The binder covered a patch on a ComEA family DNA-binding protein from Bacillales, where two glycine-rich loops run into helices lined with lysine and arginine.

Target sequence: MTQNDDNNKSGHSKSLNSSSTNKVNINTASETELLKIPGVGPTKVREIIDYRQKNNTFHSIEDLKNIKGIGDKTFERIKEYVTT

Starting design, a 94-residue minibinder: SEMKEIVVNNRLGLLPNVADGEDSEEDVILDIMNLLDIAARDEGGDPDATTTEVIDRVIAAVEASGENVALNKRILRTAKRRQLARGRLRRLLQ

In silico complex, binder last:
């Protein structure tokens, strides 16, 4: 068992094809945590934060497709890294 | 720094968004530039050195992948040039 498992995603989980461990919660994650989602940069982080406030949070991960620049292909790549 | 590693991994994910036509090249360049700022602030030291190191690492990963190499290298080189120019301007205005 490693100490790095509990809160160090960047140092331990650099895999682009990781399983469902250490998913980022799109309703509660900090901006720094949201940046760990591949393909989600500072612009999309801002839009995710704004979406939380305007839409009474995300009700499912599919709501990410409401974010500009997150279409079907982008969503298919990131869906394994996120949760609600 | 931890942010440097996050930025390297995130850039690999941003580039397919352009190739897929779901994000514009310009918006991704701006996101890359802003990620470079975050990494430089987190690391400290010379922000231009951080920019160069991160971009070179991502270019190497793009070349190893073989996917959309010409497009992705153009995006990365443009982001590097604009970030370095932005850094020079910021220092002049300090």
């Amino acid at each position: 068992m490693t100490q790095n498992d509990d809160n160090n995603k960047s140092g331990h989980s650099k895999s682009l094809n990781s399983s469902s461990t250490n998913k980022v919660n799109i309703n509660t994650a900090s901006e720094t945590e949201l940046l760990k989602i591949p393909g989600v940069g500072p612009t999309k982080v801002r839009e995710i934060i704004d979406y939380r406030q305007k839409n009474n949070t995300f009700h499912s991960i599919e709501d990410l497709k409401n974010i500009k620049g997150i279409g079907d292909k982008t969503f298919e790549r990131i869906k394994e890294y996120v949760t609600t | 720094s931890e942010m440097k590693e996050i930025v390297v991994n995130n850039r690999l994910g941003l580039l397919p968004n352009v190739a897929d036509g779901e994000d514009s090249e310009e918006d991704v360049i701006l996101d890359i530039m802003n990620l470079l700022d975050i990494a430089a602030r987190d690391e400290g030291g010379d922000p231009d050195a951080t920019t160069t190191e991160v971009i070179d690492r991502v270019i190497a990963a793009v070349e190893a992948s073989g996917e959309n190499v010409a497009l992705n290298k153009r995006i990365l080189r443009t982001a590097k040039r604009r970030q370095l120019a932005r850094g020079r301007l910021r220092r002049l205005l300090q």

All structures and outcomes here came from computation, and none was measured in an assay.

At the start, the binder's first helix lay along target L35 to V40 and reached target R77. A binder loop carrying E22 and D23 met target G71 to T74 and K44, and the second helix covered target G41 to T43. Each candidate was built on the reference, the best design so far, and compared with it. Substitutions always refer to the binder.

E2W with D31M — predicted call: far worse. Binder E2 had formed a salt bridge with target K36, and binder D31 had hydrogen-bonded to the backbone and side chain of target T43. The candidate could not be placed reliably on the target. A carboxylate suits the exposed backbone NH groups at the start of a helix, so losing D31 was a plausible cause, though both acids were removed together.

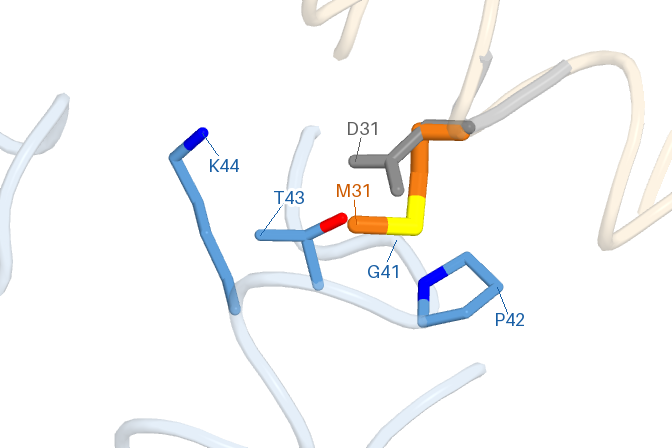
D31M overlaid on the earlier pose near target G41 to K44, with the old side chain gray, the new one orange and target residues blue. Only one of the repeated predictions is pictured each time, with dashes for its possible hydrogen bonds; some don't hold up in repeat predictions, and the text doesn't count them.

For the P16Q and E22D variant, the interface was predicted to bind no differently. Binder Q16 rested against target R77, as the proline had. The shorter D22 kept hydrogen bonds to target G71 and T74 but lost those to the D72 and K73 backbone, while binder M3 gained contact with target T32. A shorter acid apparently sufficed here. The reference was unchanged.

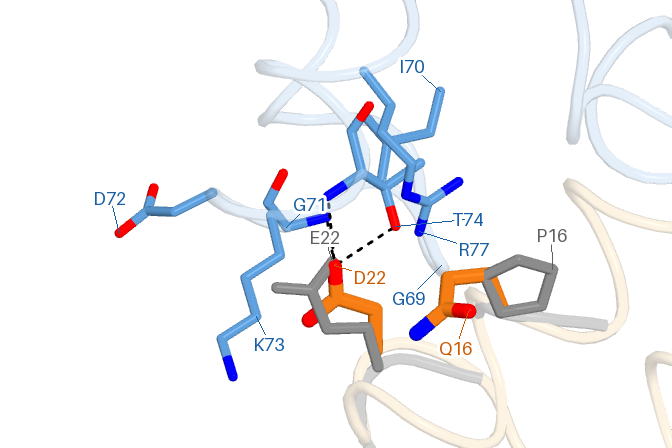
E22D and P16Q beside target G69 to T74 and R77.

The P16Q and N34D variant was predicted to bind more avidly than the reference, and both substitutions were carried forward. Binder Q16 still lay against target R77 and D34 against target P42, so the contacts did not explain the gain. Removing a proline may have steadied the first helix, and an extra acid may have suited the basic surface, but neither was tested alone.

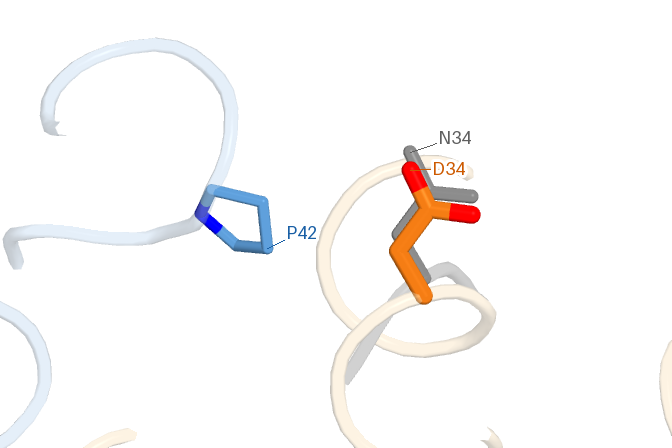
N34D beside target P42.

In silico, the affinity of the I6T, N10K and E22R variant declined sharply, and no dependable complex emerged. Binder I6 had covered target L35 and K36, N10 had hydrogen-bonded to the target backbone at L35 and V40, and E22 had bound the backbone from target G71 to T74. Arginine cannot accept those hydrogen bonds, and the added positive charges may have been repelled by the target.

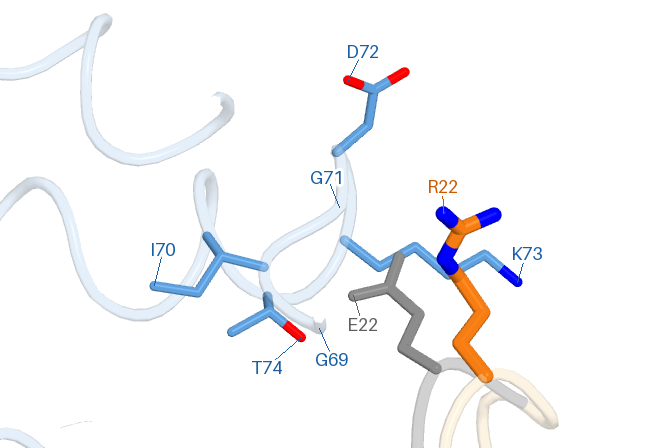
E22R overlaid on the earlier pose near target G69 to T74.

It seemed from the model that L14T with N17L was strongly unfavorable to binding. Binder L14 had rested on target G39, while N17 had hydrogen-bonded to the G39 backbone and to target T74. Both replacements only grazed the target, the pose shifted, and binder E22 lost its hold on target G71. Leucine has no polar group to stand in for the amide, although the smaller residue at 14 may also have mattered.

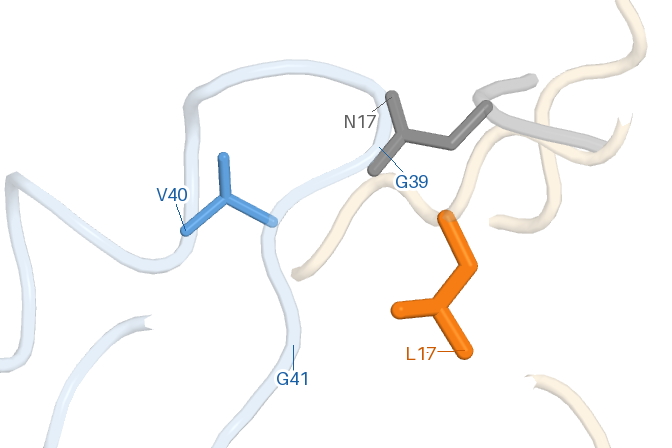
N17L near target G39 to G41, with the earlier binder overlaid on the new pose.

N10M with G13D — predicted call: no difference. Binder M10 traded the asparagine's backbone hydrogen bonds for nonpolar contact with target L35. Binder D13 settled against target P38, which the glycine had only brushed. The new packing may have offset the lost bonds, and the reference stood.

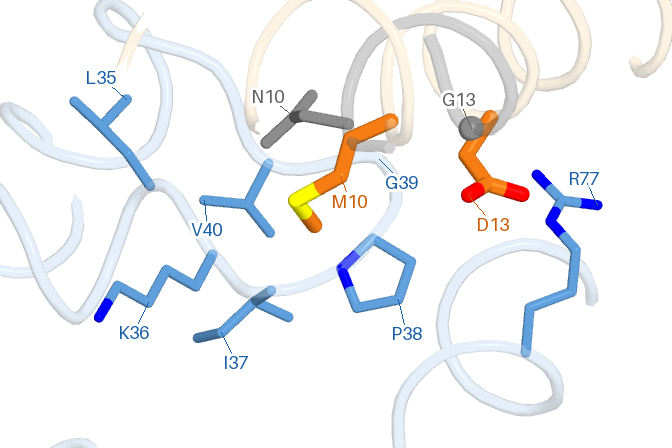
N10M and G13D beside target L35 to V40 and R77.

For the Q16N and E22K variant, the interface was predicted to bind far worse. Binder N16 lost the glutamine's contact with target R77. Binder K22 kept a hydrogen bond to target T74 but gave up the glutamate's bonds to the loop backbone and sat close to the like charge of R77. Binder D20 also came away from target K73. Charge reversal seemed the likelier culprit.

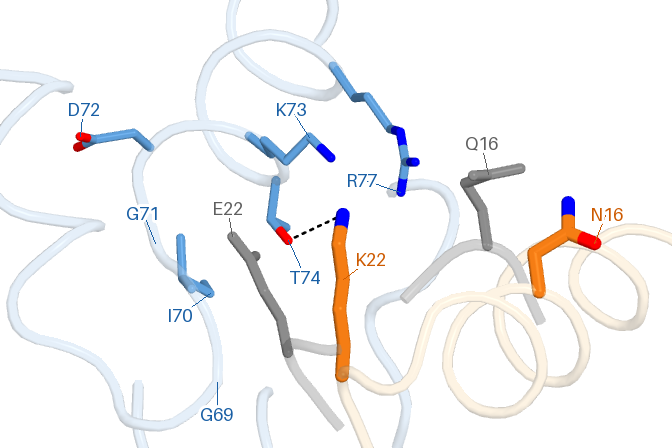
E22K and Q16N beside target G69 to T74 and R77.

The I6L, N10Q and L35V variant was predicted to bind less avidly than the reference. Binder L6 lost the isoleucine's contact with target L35 and K36, and the longer Q10 skimmed the target loop without the asparagine's hydrogen bonds. Binder V35 still reached target P42 but no longer target L35. The loss may have reflected thinner coverage of that target leucine from several sides at once.

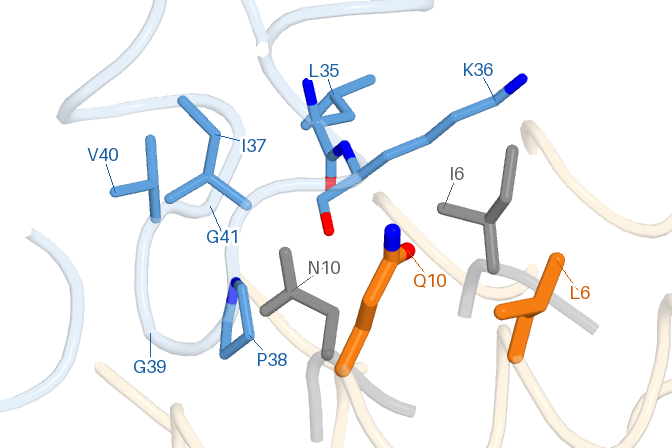
N10Q and I6L beside target L35 to G41.

In silico, the affinity of the E2L and L35E variant was on par with the reference, which was kept. Binder L2 gave up the salt bridge to target K36, and binder E35 retained contact with target P42 but not target L35. The salt bridge thus looked dispensable, which pointed toward D31M as the larger problem in the first candidate.

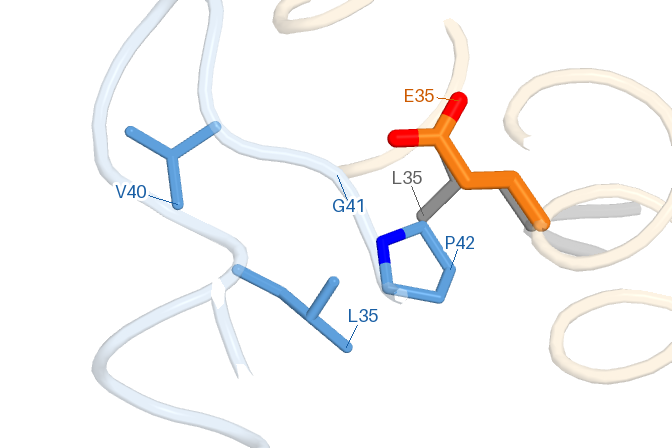
Binder L35E beside target L35 and V40 to P42.

It seemed from the model that N10H with D34Q was inconsequential for binding. In place of the asparagine's bonds, binder H10 hydrogen-bonded to the backbone of target K36 and lay against K36 to P38. Binder Q34 stayed on target P42 and added a hydrogen bond to target R46. These new contacts may simply have balanced what was given up, and neither substitution was kept.

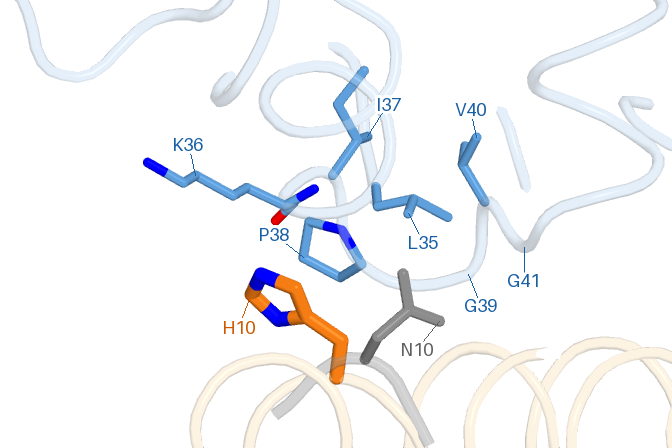
N10H beside target L35 to G41.

N17R, E22K and L35I — predicted call: far worse. No credible bound arrangement was found. Binder N17 had linked target G39 and T74, E22 had held the target's G71 loop, and binder L35 had touched target L35 and P42. The change to isoleucine was conservative, so the positive charges brought into close-fitting polar sites were the more probable cause.

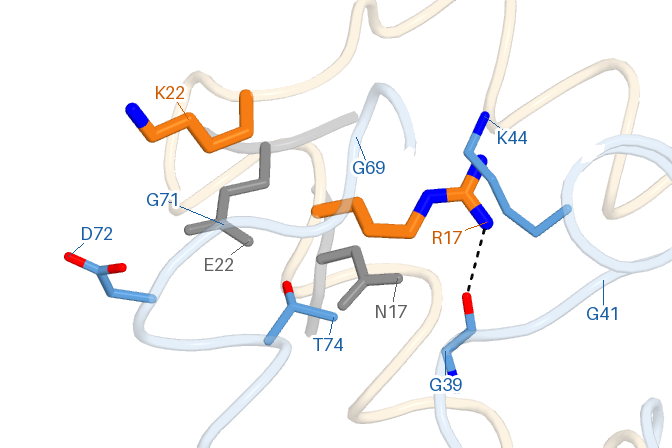
E22K and N17R near target G39, K44, G71 and T74.

For the I6V, L14N and D31F variant, the interface was predicted to bind far worse, and its placement was uncertain. The substitutions shortened the side chain covering target L35 and K36, made the one over target G39 polar, and put an aromatic ring where aspartate had bonded to target T43. Phenylalanine could not supply those bonds, but its share of the loss was not separable.

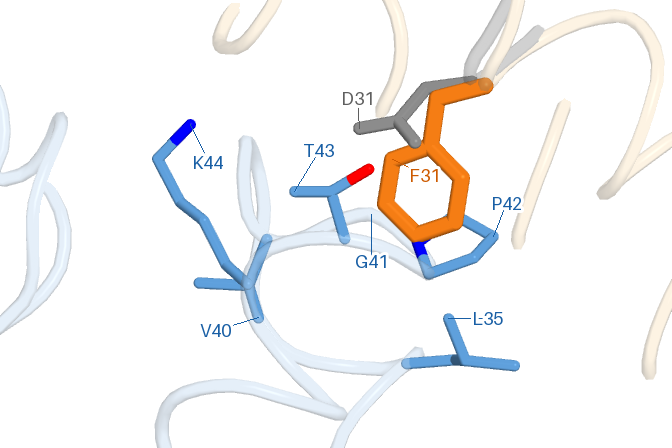
D31F overlaid on the earlier pose near target L35 and V40 to K44.

The I6V, N10S and G13A variant was predicted to bind about as well as the reference and was not adopted. Binder V6 made no lasting contact, and S10 only brushed target L35 and G39, while A13 gained contact with target P38. Since I6V was tolerated here, L14N or D31F more probably accounted for the preceding loss.

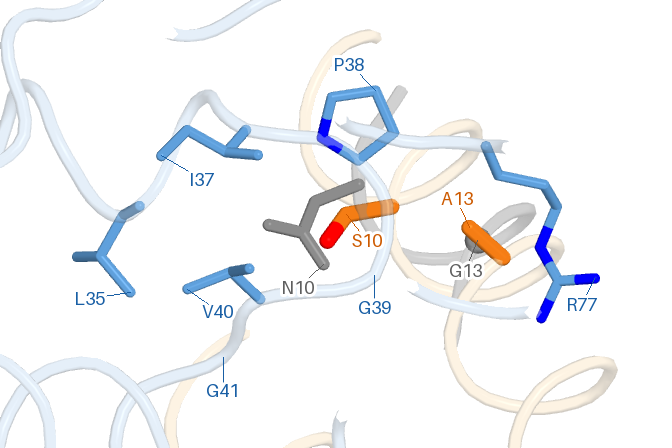
N10S and G13A beside target L35, I37 to G41 and R77.

In silico, the affinity of the E22D and D31A variant fell far below the reference, with no trustworthy pose. E22D had earlier preserved part of the hold on the target's G71 loop at no evident cost. Suspicion therefore fell on D31A, whose methyl group could not replace the hydrogen bonds to target T43.

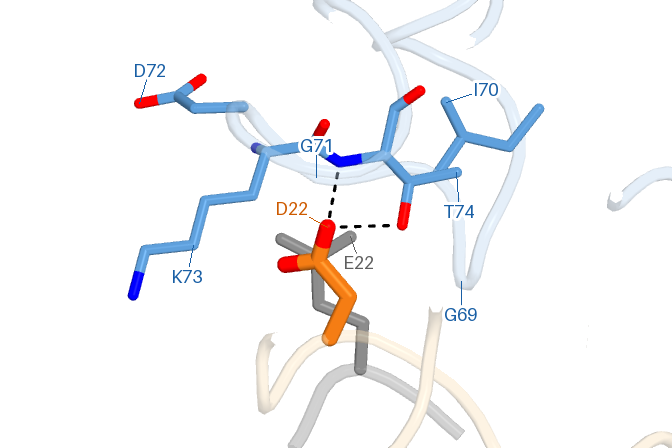
E22D beside target G69 to T74.

It seemed from the model that D23E with G87L was favorable to binding, and this candidate became the reference. Binder E23 kept the salt bridge to target K44, L87 lay away from the interface like the glycine before it, and binder L35 lost contact with target L35. The contacts offered no clear explanation. The longer acid may have reached the lysine more easily, or replacing glycine may have stabilized the fourth helix.

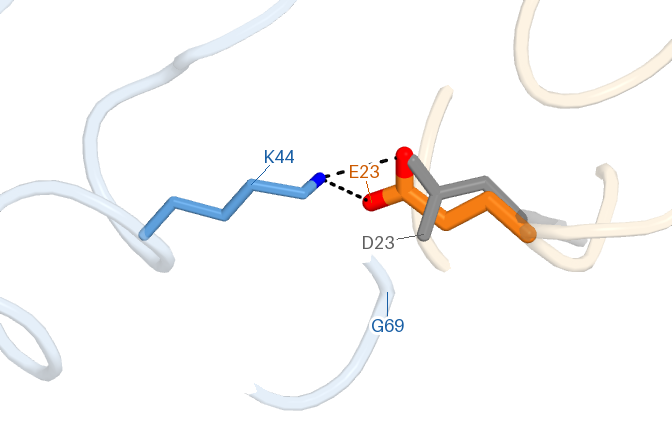
D23E beside target K44 and G69.

N10M with L14T — predicted call: far worse. Binder M10 made no stable contact where asparagine had bonded to the target backbone at L35, I37 and V40, and T14 scarcely reached target G39. Binder N9 took up bonds to the target L35 and I37 backbone, while I6 left target L35 and K36. N10M had been tolerated alongside G13D, so losing the leucine over G39 was the stronger suspect.

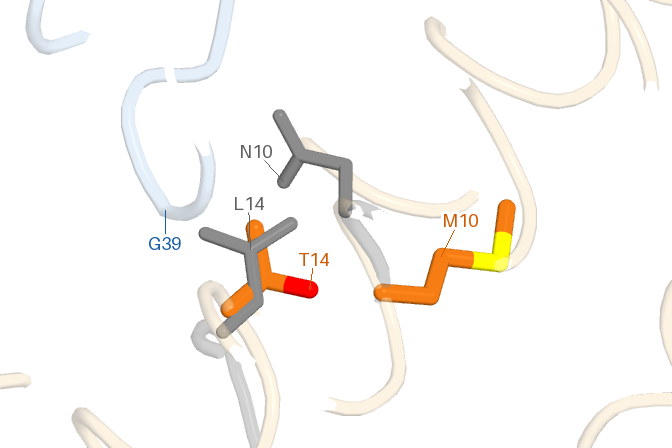
N10M and L14T near target G39, with the earlier binder overlaid on the new pose.

For the R11I, L30I and L71P variant, the interface was predicted to bind far better, and all three substitutions were carried forward. None of these positions held a steady contact with the target before or after. Elsewhere, the backbone of binder N10 gained a hydrogen bond to that of target G39, and binder L35 regained target L35. The effect was presumably indirect, perhaps through helix packing or the removal of a positive charge, and no single substitution could be credited.

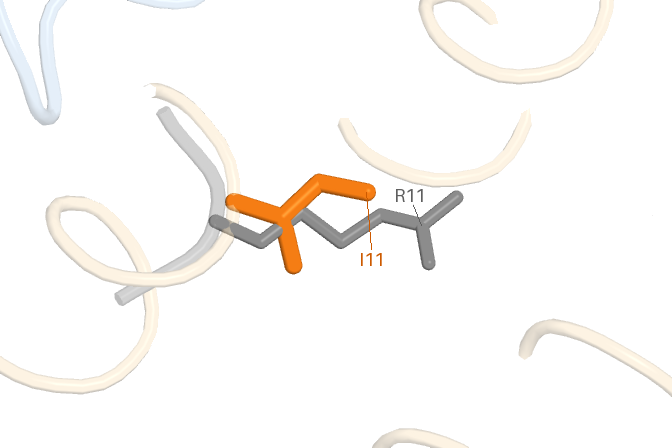
R11I, with no target residue close enough to be drawn.

The N10I and L35W variant was predicted to bind far less avidly than the reference, and no convincing complex formed. Isoleucine removed the amide that had bonded to the target backbone at L35, I37 and V40, while tryptophan added bulk where leucine had fitted against target L35 and P42. Other replacements at both positions had been tolerated, so branching at 10 or crowding at 35 may have been responsible.

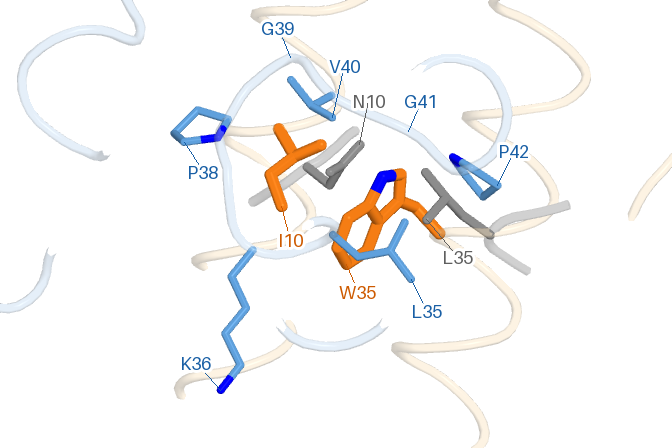
Binder N10I and L35W beside target L35, K36 and P38 to P42.

The best design overall was the R11I, L30I and L71P candidate, which also carried P16Q, N34D, D23E and G87L. It was predicted to bind far better than the start, with a confidently modelled interface.

Final sequence: SEMKEIVVNNILGLLQNVADGEESEEDVIIDIMDLLDIAARDEGGDPDATTTEVIDRVIAAVEASGENVAPNKRILRTAKRRQLARLRLRRLLQ

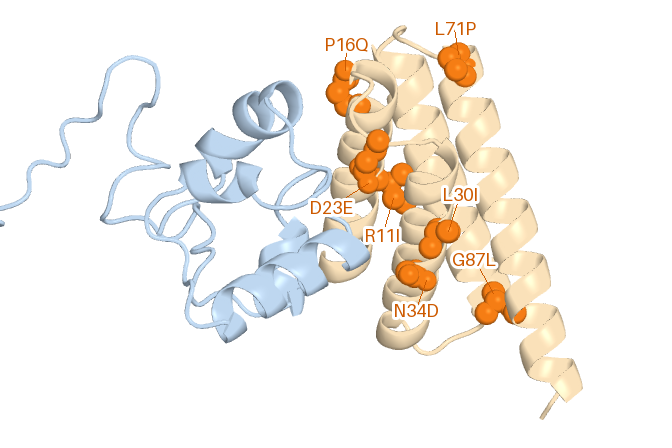
The final complex, with the target pale blue, the binder pale orange and side chains differing from the start as orange spheres.

Taken together, the predictions favored a binder that met this basic target's exposed backbone with acids and amides. The interface appeared to rest on an aspartate at binder 31 against target T43, an acid at 22 against target G71 to T74, an asparagine at 17 linking target G39 and T74, and a leucine at 14 over G39. Every candidate that replaced D31, N17 or L14, or made 22 basic, fared far worse, though always with other substitutions present.

Around that core, the favored design kept acids at binder 20 and 23 for target R77 and K44, and I6 and L35 against target L35. Asparagine at 10 bonded extensively to the target backbone, yet methionine, histidine and serine were each tolerated in some combination, and the salt bridge from binder E2 looked optional. The predictions argued against positive charge facing the target loops, nonpolar replacements at 17 or 31, and smaller polar residues at 14. The largest computed gain came from leaving the contact residues intact and changing positions away from the interface.